# Designing an antibody Fv against a Rieske domain

A tryptophan in a loop offers its broad indole ring at this site, alongside a phenylalanine and several histidines. The target is a Rieske domain-containing protein from a Pelagibacterales bacterium, possibly just one domain of it, and the binder is an antibody Fv. Every structure and binding outcome here is predicted by computation; none is measured.

Target sequence: MIKKKIGTINELDKNNQFSRWVNDHDILIYKHDNKIEAISNICPHFGGPIGYHEIKIVDNKPVFTCLWHNLQFCIKSGECTTHNNLKLRKYNVEVEDEAIFVYIN

Starting design: VH: EVQLVESGGGLVRPGRSLRLSCTVSGFTFSDYYMSWVRQAPGKGLEWISFIGDKFVGGTKEYAASVKGRFTISRDDSKNIAYLQMNSLKTEDTAVYYCTRWGKPTEKNPFARGMDVWGQGTTVTVSS VL: DIQMTQSPSSLSASVGDRVTITCRTSQDISKRLAWYQQKPGKAPKLLIFDASKLHTGVPSRFSGSGSGTVFTLTISSLQPEDFAAYYCQQNFGPPVTFGQGTRLEIK

Folding the sequences together gives this model.
């Protein structure tokens, strides 16, 4: 596991999100329930961005929605809620002062 | 050999309709996303429509310039994609290309763009 | 909609020259960009995908780079068959958009 600085808290947009390319990973950083979390920004079906739309609540689950075909992914588990056998990778995050770090391998 | 062959182009008056066909071969058609892209004389490329694969149920998208007038469809059993063009305007005059989208892989996770193109079919809309 | 602006719109160059074409996007698209070559009277051909990956059969003198909002296509030593139009295209999402094109002419 390699620790990489991916950004700062000030880079979160009005939807509490930003994404960044780091070492061959397109990673979506988001704030939800006062926690900073990280998930893949690459839809496993066709490679579309996951963090274009704000988080929606669908059937009491917060989800990301892929821009291309509206595939939905649970923000907590990364599992696709609309289709079987698709999952987004979650990344471990640390926040030190205003700096956001992710662990990638 | 992967091939896309467009047909159905021609000369039509404004307000009329045409249907373009794209016959595909050499690959499992239902696994691939397809588009139509047009090019007006002396102009650049314009994407006009997209139809998804079997996995996403053939979802469709359109450029604003054709939305409500053009309909993309596919018949996977016949290996044919279609573009129904209604209410044609003179600005629809172009060469129309059928295209196949390359699929992502583990090493290349984004869409590969349009990796196969047909030869094009010409549509001329004039009085 | 994602706007794609190519520069220059046209240029003249000699065989053996190094040529660079730039594509700028109106928003961050990560590496979701493709490049196409189109010769007169012919359909476009895919050159580069994922901003920097060569499509099968494309000569190694072509290269792509960039991420985010600025991308480049480079031809390291121009050959006679490279005089063509070049288009960038975003793969971020629909509506799919192309750059306006760059026409590369022989000097």
């Amino acid at each position: 596991m390699i620790k990489k600085k991916i950004g700062t808290i000030n880079e979160l947009d009005k939807n509490n999100q930003f994404s960044r390319w780091v070492n061959d990973h397109d990673i979506l950083i988001y704030k939800h329930d006062n926690k900073i979390e990280a998930i893949s920004n690459i839809c496993p079906h066709f490679g579309g961005p996951i963090g274009y739309h704000e988080i929606k609540i669908v059937d009491n689950k917060p989800v990301f929605t892929c821009l291309w075909h509206n595939l939905q992914f649970c923000i907590k588990s990364g599992e696709c809620t609309t289709h079987n056998n698709l999952k987004l990778r979650k990344y471990n995050v640390e926040v030190e002062d205003e700096a956001i770090f992710v662990y990638i391998n | 050999e992967v091939q896309l062959v467009e047909s159905g182009g021609g000369l039509v008056r404004p307000g009329r309709s045409l249907r373009l066909s794209c016959t595909v071969s050499g690959f499992t058609f239902s696994d691939y996303y397809m588009s139509w892209v047009r090019q007006a004389p002396g102009k650049g490329l314009e994407w006009i429509s997209f139809i998804g694969d079997k996995f996403v149920g053939g979802t469709k998208e359109y450029a604003a310039s054709v939305k409500g007038r053009f309909t993309i469809s596919r018949d996977d059993s016949k290996n044919i994609a279609y573009l129904q063009m209604n209410s044609l305007k003179t600005e629809d005059t172009a060469v129309y290309y059928c295209t196949r989208w390359g699929k992502p892989t583990e090493k290349n996770p984004f869409a590969r763009g349009m990796d196969v193109w047909g030869q094009g079919t010409t549509v001329t809309v004039s009085s | 909609d994602i706007q794609m602006t190519q520069s220059p719109s046209s240029l003249s160059a000699s065989v053996g020259d190094r040529v660079t074409i730039t594509c700028r996007t109106s928003q961050d698209i990560s590496k979701r960009l493709a490049w196409y070559q189109q010769k007169p009277g012919k359909a476009p051909k895919l050159l580069i995908f994922d901003a920097s990956k060569l499509h099968t059969g494309v000569p190694s003198r072509f290269s792509g780079s960039g991420s985010g909002t600025v991308f480049t296509l480079t031809i390291s030593s121009l050959q006679p068959e490279d005089f063509a139009a070049y288009y960038c295209q975003q793969n971020f999402g629909p509506p799919v958009t192309f750059g306006q094109g760059t026409r590369l002419e022989i000097k």

H: and L: mark the binder's heavy and light chains, each numbered sequentially, and residues without a prefix belong to the target. Each round is compared with the parent sequence, the best design so far.

Round 1. H:Ala111→Tyr in CDR-H3 and L:Phe92→Val in CDR-L3 together rank worse. H:Tyr111 still touches Phe46 but loses the backbone hydrogen bond that alanine makes with it. The L:Phe92 ring lies against Pro49, Tyr52 and Leu67, whereas valine reaches only Tyr52, though its backbone still bonds to Trp68. Hydrogen bonds from L:Ser30 to Asp26 and from L:Asn91 to Trp68 also disappear. Either mutation could be responsible, and neither is kept.

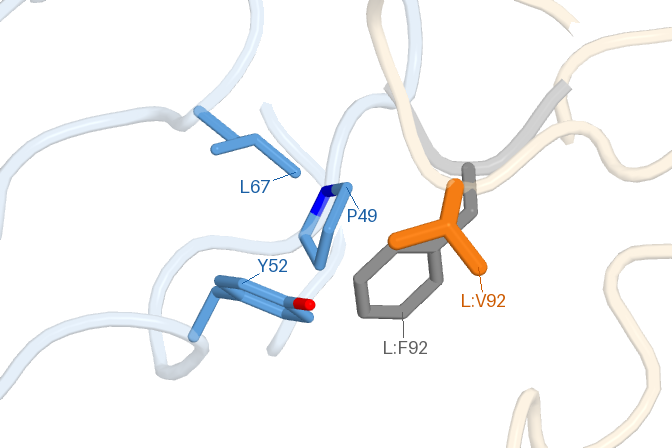
L:Phe92→Val beside Pro49, Tyr52 and Leu67, with the old side chain gray, the new one orange and target residues blue. These views use one predicted model apiece and draw its polar contacts as dashes; the discussion ignores those that don't recur across predictions.

Round 2. With H:Ala111→Ile and L:Arg32→His, computed binding goes down. In CDR-L1, arginine forms a salt bridge with Asp26, hydrogen-bonds to the backbones of Asn41 and Gly47, and rests against Pro49. Histidine, shorter and mostly uncharged, only meets Gly48. H:Ile111 makes no lasting contact with the target. Both positions lose polar interactions, a plausible cause, and the parent sequence stands.

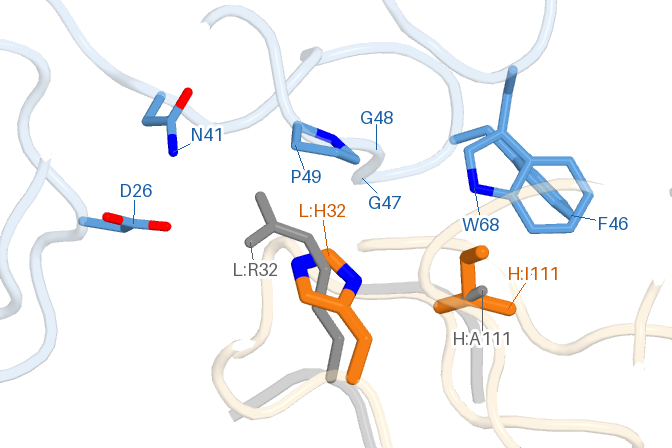
L:Arg32→His and H:Ala111→Ile, with Asp26, Asn41, Phe46, Gly47 and neighbouring target residues.

Round 3. The pair H:Pro104→His and L:Pro94→Lys is predicted to be harmful. In CDR-H3, histidine gives up proline's contact with Phe46 and finds no stable replacement. L:Lys94 stays against Trp68 and adds a hydrogen bond to its backbone. The lost Phe46 contact, or the removal of two loop-stiffening prolines, may outweigh that gain. Both mutations are dropped.

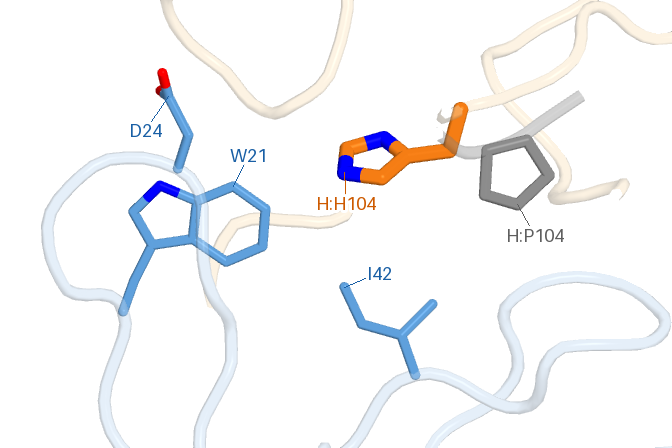
H:Pro104→His, with the old binder laid onto the new pose and Trp21, Asp24 and Ile42 drawn.

Round 4. H:Phe50→Met and H:Phe55→Thr, both in CDR-H2, are predicted to be harmless, ranking about level with the parent sequence. Flexible methionine keeps the Trp68 contact and also reaches Phe46. Threonine retains His45 but lets go of His83 and Leu86. Those outer contacts may be dispensable, or the two changes may offset each other. With no gain, neither is adopted.

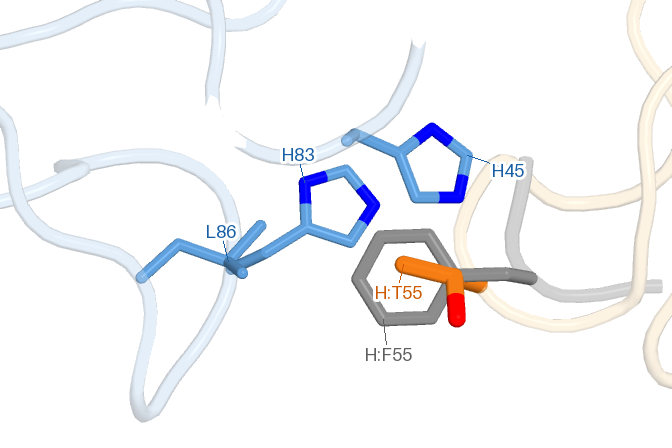
H:Phe55→Thr near His45, His83 and Leu86.

Round 5. H:Pro109→Phe with L:Pro94→Val is predicted to destabilize the complex. The larger ring at H:109 finds only Ile42, which proline already touches. L:Val94 merely grazes Leu67 and Trp68, where proline sits firmly against the indole. L:Val96 also loses Trp68, L:Phe92 loses Leu67, and L:Asn91 trades its hydrogen bond to Trp68 for simple contact. A loosened CDR-L3 is a likely explanation, and the pair is discarded.

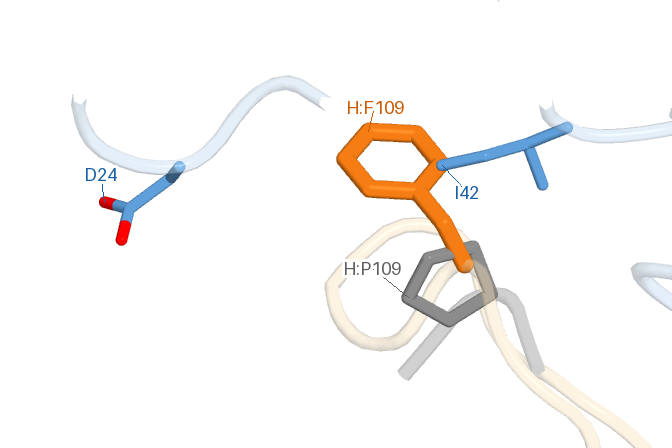
H:Pro109→Phe with Asp24 and Ile42.

Round 6. Combining H:Val56→Gln and L:Gly93→Met gives a design that ranks worse. Glutamine keeps valine's contacts with His45 and His69 and adds Leu71. Methionine settles against Tyr52 and Leu67, where glycine hardly meets the target. Although L:Ser30 loses its bond to Asp26, the contacts mostly grow and do not explain the result. The parent sequence is unchanged.

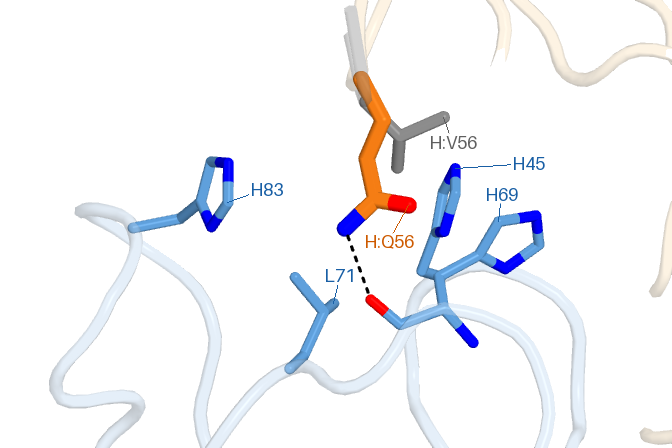
H:Val56→Gln among His45, His69, Leu71 and His83.

Round 7. When H:Phe50→Met is paired with L:Phe92→Gly, computed binding goes down sharply. Methionine again touches Phe46 and Trp68. Glycine, having no side chain, leaves the Pro49, Tyr52 and Leu67 patch largely uncovered, and the backbone bond to Trp68 goes too. Because the same methionine is tolerated in round 4, suspicion falls mainly on losing the L:92 ring. Neither mutation is retained.

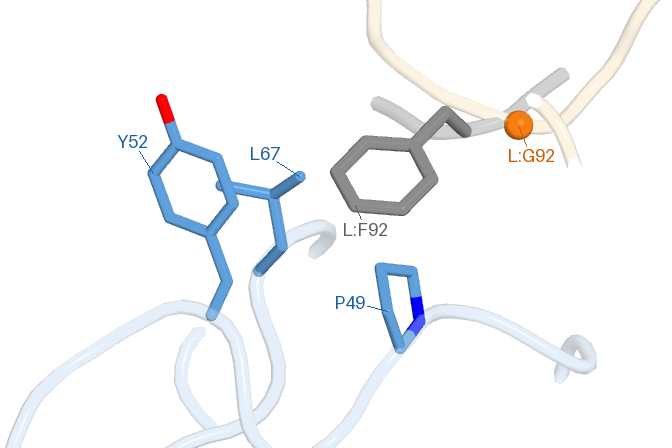
L:Phe92→Gly facing Pro49, Tyr52 and Leu67.

Round 8. H:Pro109→Gly and L:Phe92→Arg are jointly predicted to be harmful. Glycine only brushes Ile42. Arginine reaches Pro49 but loses Tyr52, Leu67 and the hydrogen bond to Trp68, suggesting that a long, charged chain is a poor substitute for a flat, nonpolar ring. H:Val56 also parts from His45, and L:Val96 from Trp68. The pair is set aside.

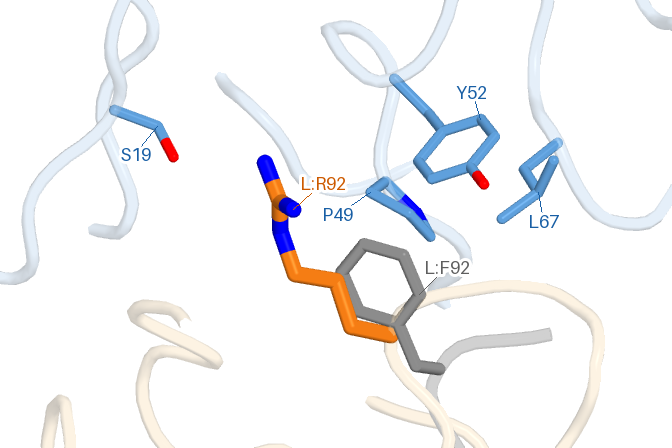
L:Phe92→Arg with Ser19, Pro49, Tyr52 and Leu67.

Round 9. With H:Gly102→Pro and H:Pro104→Lys, both in CDR-H3, computed binding goes up. Lysine exchanges proline's Phe46 contact for Pro44 and His45, and hydrogen-bonds to the Pro44 backbone. H:Pro102 has no steady partner on the target, and the glycine it replaces only skims Phe46, so any benefit there may come from stiffening the loop. The credit cannot be divided, and both mutations enter the parent sequence.

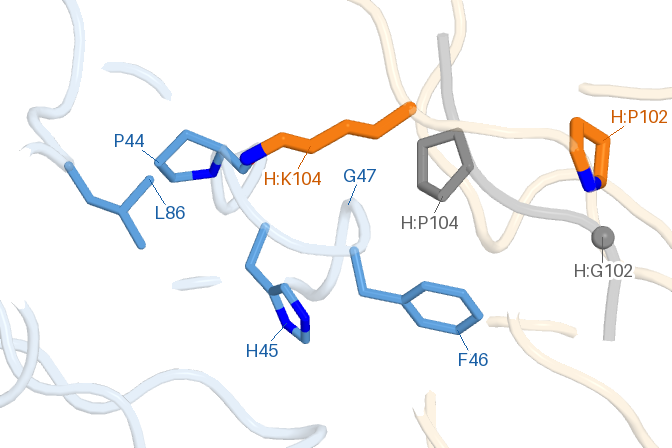
H:Pro104→Lys and H:Gly102→Pro near Pro44, His45, Phe46, Gly47 and Leu86.

Round 10. A design carrying L:Arg32→Leu and L:Phe92→Val ranks far worse. The prediction cannot place it reliably on the target, so no new contacts can be read. Leucine cannot supply arginine's salt bridge or side-chain hydrogen bonds, and valine is much smaller than phenylalanine. Weakening both positions at once plausibly undoes the light chain's hold. Neither change is kept.

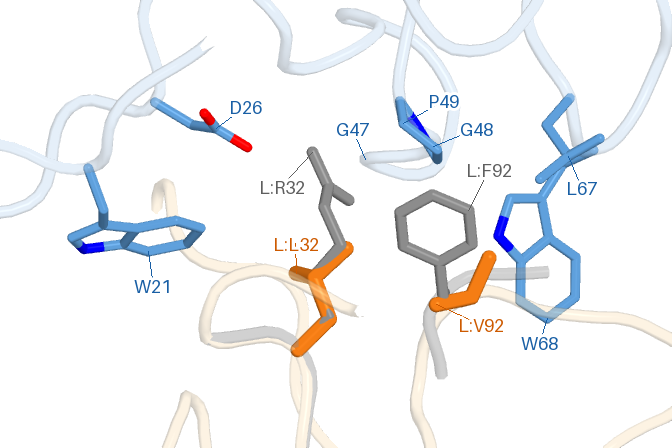
L:Arg32→Leu and L:Phe92→Val, with the variant laid onto the earlier design's pose near Trp21, Asp26, Pro49, Leu67 and Trp68.

Round 11. H:Phe55→Ile together with L:Phe92→Ser is predicted to destabilize the complex severely. Again the binding pose is too uncertain to interpret. The mutations remove one ring from His45, His83 and Leu86, and another from Pro49, Tyr52 and Leu67. Round 4 tolerates a smaller residue at H:55, so the small, polar serine is the likelier cause. The parent sequence stays.

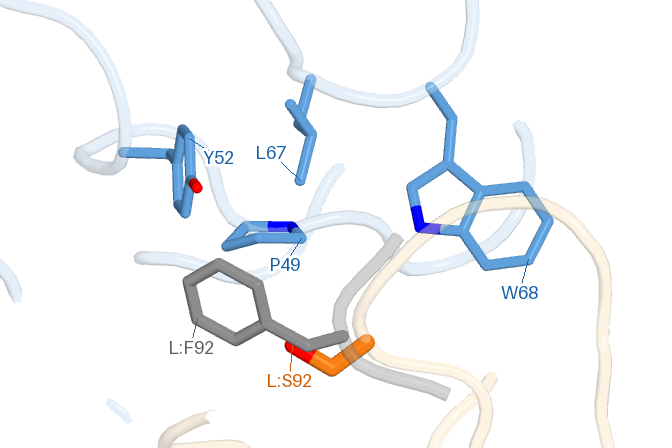
L:Phe92→Ser with Pro49, Tyr52, Leu67 and Trp68.

Round 12. H:Tyr33→Asp in CDR-H1 and H:Ala111→Leu are together predicted to be helpful. Aspartate gives up His45 but keeps the Phe46 contact and the hydrogen bond that tyrosine makes to His69 in the parent sequence. Leucine loses alanine's backbone bond to Phe46, yet spreads across Phe46, Gly47 and Trp68. H:Trp101 gains Trp68, and H:Lys104 gains Phe46. Neither tyrosine nor isoleucine spans this surface from H:111, so leucine's shape may matter more than bulk, though its effect is not isolated. Both mutations are carried forward.

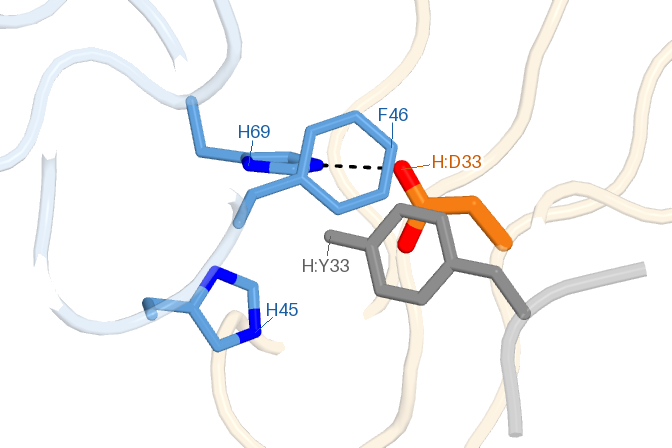
H:Tyr33→Asp beside His45, Phe46 and His69.

Round 13. H:Lys104→Pro, a reversion, and H:Phe110→Ala are predicted to stabilize the complex. Proline releases Pro44 but holds His45 and Phe46. In the parent sequence H:Phe110 touches only Trp21, whereas alanine meets both Trp21 and Ile42. H:Pro109 regains Ile42, H:Asp53 lies against His45, and H:Leu111 forms a backbone-to-backbone hydrogen bond with Gly47. The smaller side chain may let CDR-H3 sit closer, and lysine is evidently not essential at H:104. This becomes the parent sequence.

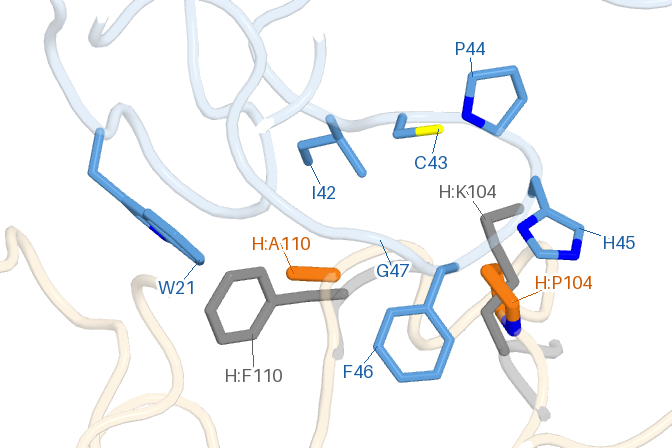
H:Lys104→Pro and H:Phe110→Ala with Trp21 and the stretch from Ile42 to Gly47.

Round 14. H:Gly52→Glu and H:Asp53→Gln in CDR-H2 send computed binding far down. Glutamate presses against His69, which glycine scarcely reaches, while glutamine loses aspartate's hydrogen bond and close contact with His45. H:Phe50 picks up Phe46 and His69 without rescuing the design. The lost bond may be to blame, or a side chain at H:52 may crowd the loop. Both are left behind.

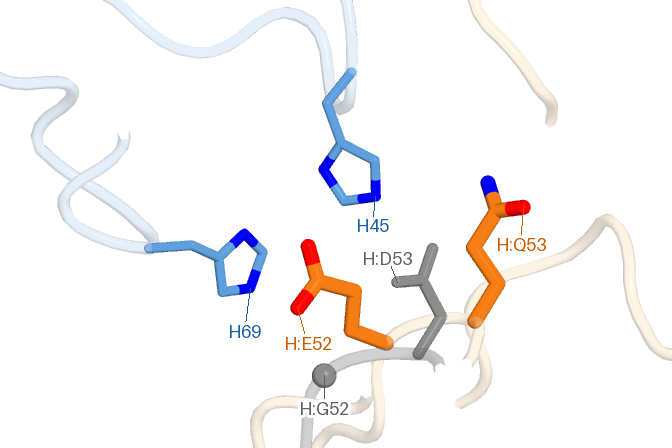
H:Asp53→Gln and H:Gly52→Glu next to His45 and His69.

Round 15. H:Pro104→Asn with L:Arg32→Trp ranks much worse. Asparagine keeps His45 and Phe46 and adds hydrogen bonds to the backbones of Cys43 and Pro44. Tryptophan covers Trp21, Gly47, Gly48 and Pro49 but forfeits the Asp26 salt bridge and the bonds to Asn41 and Gly47. H:Pro109 also loses Ile42, while H:Ala110 and L:Asp50 lose Trp21. Nonpolar contact seems unable to replace arginine's polar network, and the pair is not adopted.

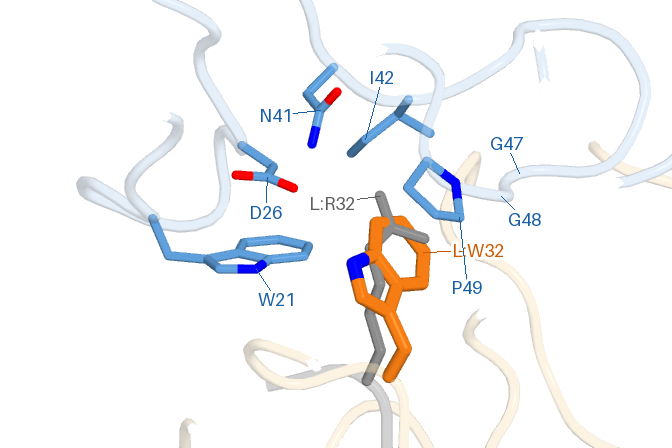
L:Arg32→Trp among Trp21, Asp26, Asn41, Ile42 and Gly47 to Pro49.

The best design overall comes from round 13. It differs from the start by H:Tyr33→Asp, H:Gly102→Pro, H:Phe110→Ala and H:Ala111→Leu, ranks far better, and has a confidently predicted interface.

Final design: VH: EVQLVESGGGLVRPGRSLRLSCTVSGFTFSDYDMSWVRQAPGKGLEWISFIGDKFVGGTKEYAASVKGRFTISRDDSKNIAYLQMNSLKTEDTAVYYCTRWPKPTEKNPALRGMDVWGQGTTVTVSS VL: DIQMTQSPSSLSASVGDRVTITCRTSQDISKRLAWYQQKPGKAPKLLIFDASKLHTGVPSRFSGSGSGTVFTLTISSLQPEDFAAYYCQQNFGPPVTFGQGTRLEIK

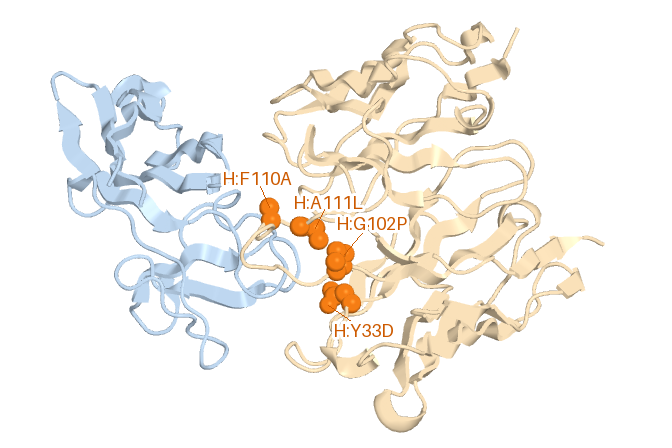
The whole final complex, with the target pale blue, the binder pale orange and side chains that differ from the start as orange spheres.

What this target wants from a binder must be inferred from paired mutations. In the light chain, the predictions favor arginine at L:32, pairing with Asp26 and bonding to the Asn41 and Gly47 backbones, and phenylalanine at L:92, covering Pro49, Tyr52 and Leu67. Every design that replaces either ranks worse. Trp68 is best surrounded by nonpolar side chains, including L:Pro94, L:Val96, H:Phe50 and H:Leu111.

In the heavy chain, they favor hydrogen-bonding partners for the histidines: H:Asp53 for His45 and H:Asp33 for His69. The preferred CDR-H3 has prolines at H:102, H:104 and H:109, a small residue at H:110, and leucine at H:111 lying across Phe46 and Gly47. H:50 and H:55 appear more forgiving. The predictions argue against removing the charge at L:32, making L:92 small or polar, or enlarging H:52 and H:53 together, and extra contacts alone do not ensure better computed binding.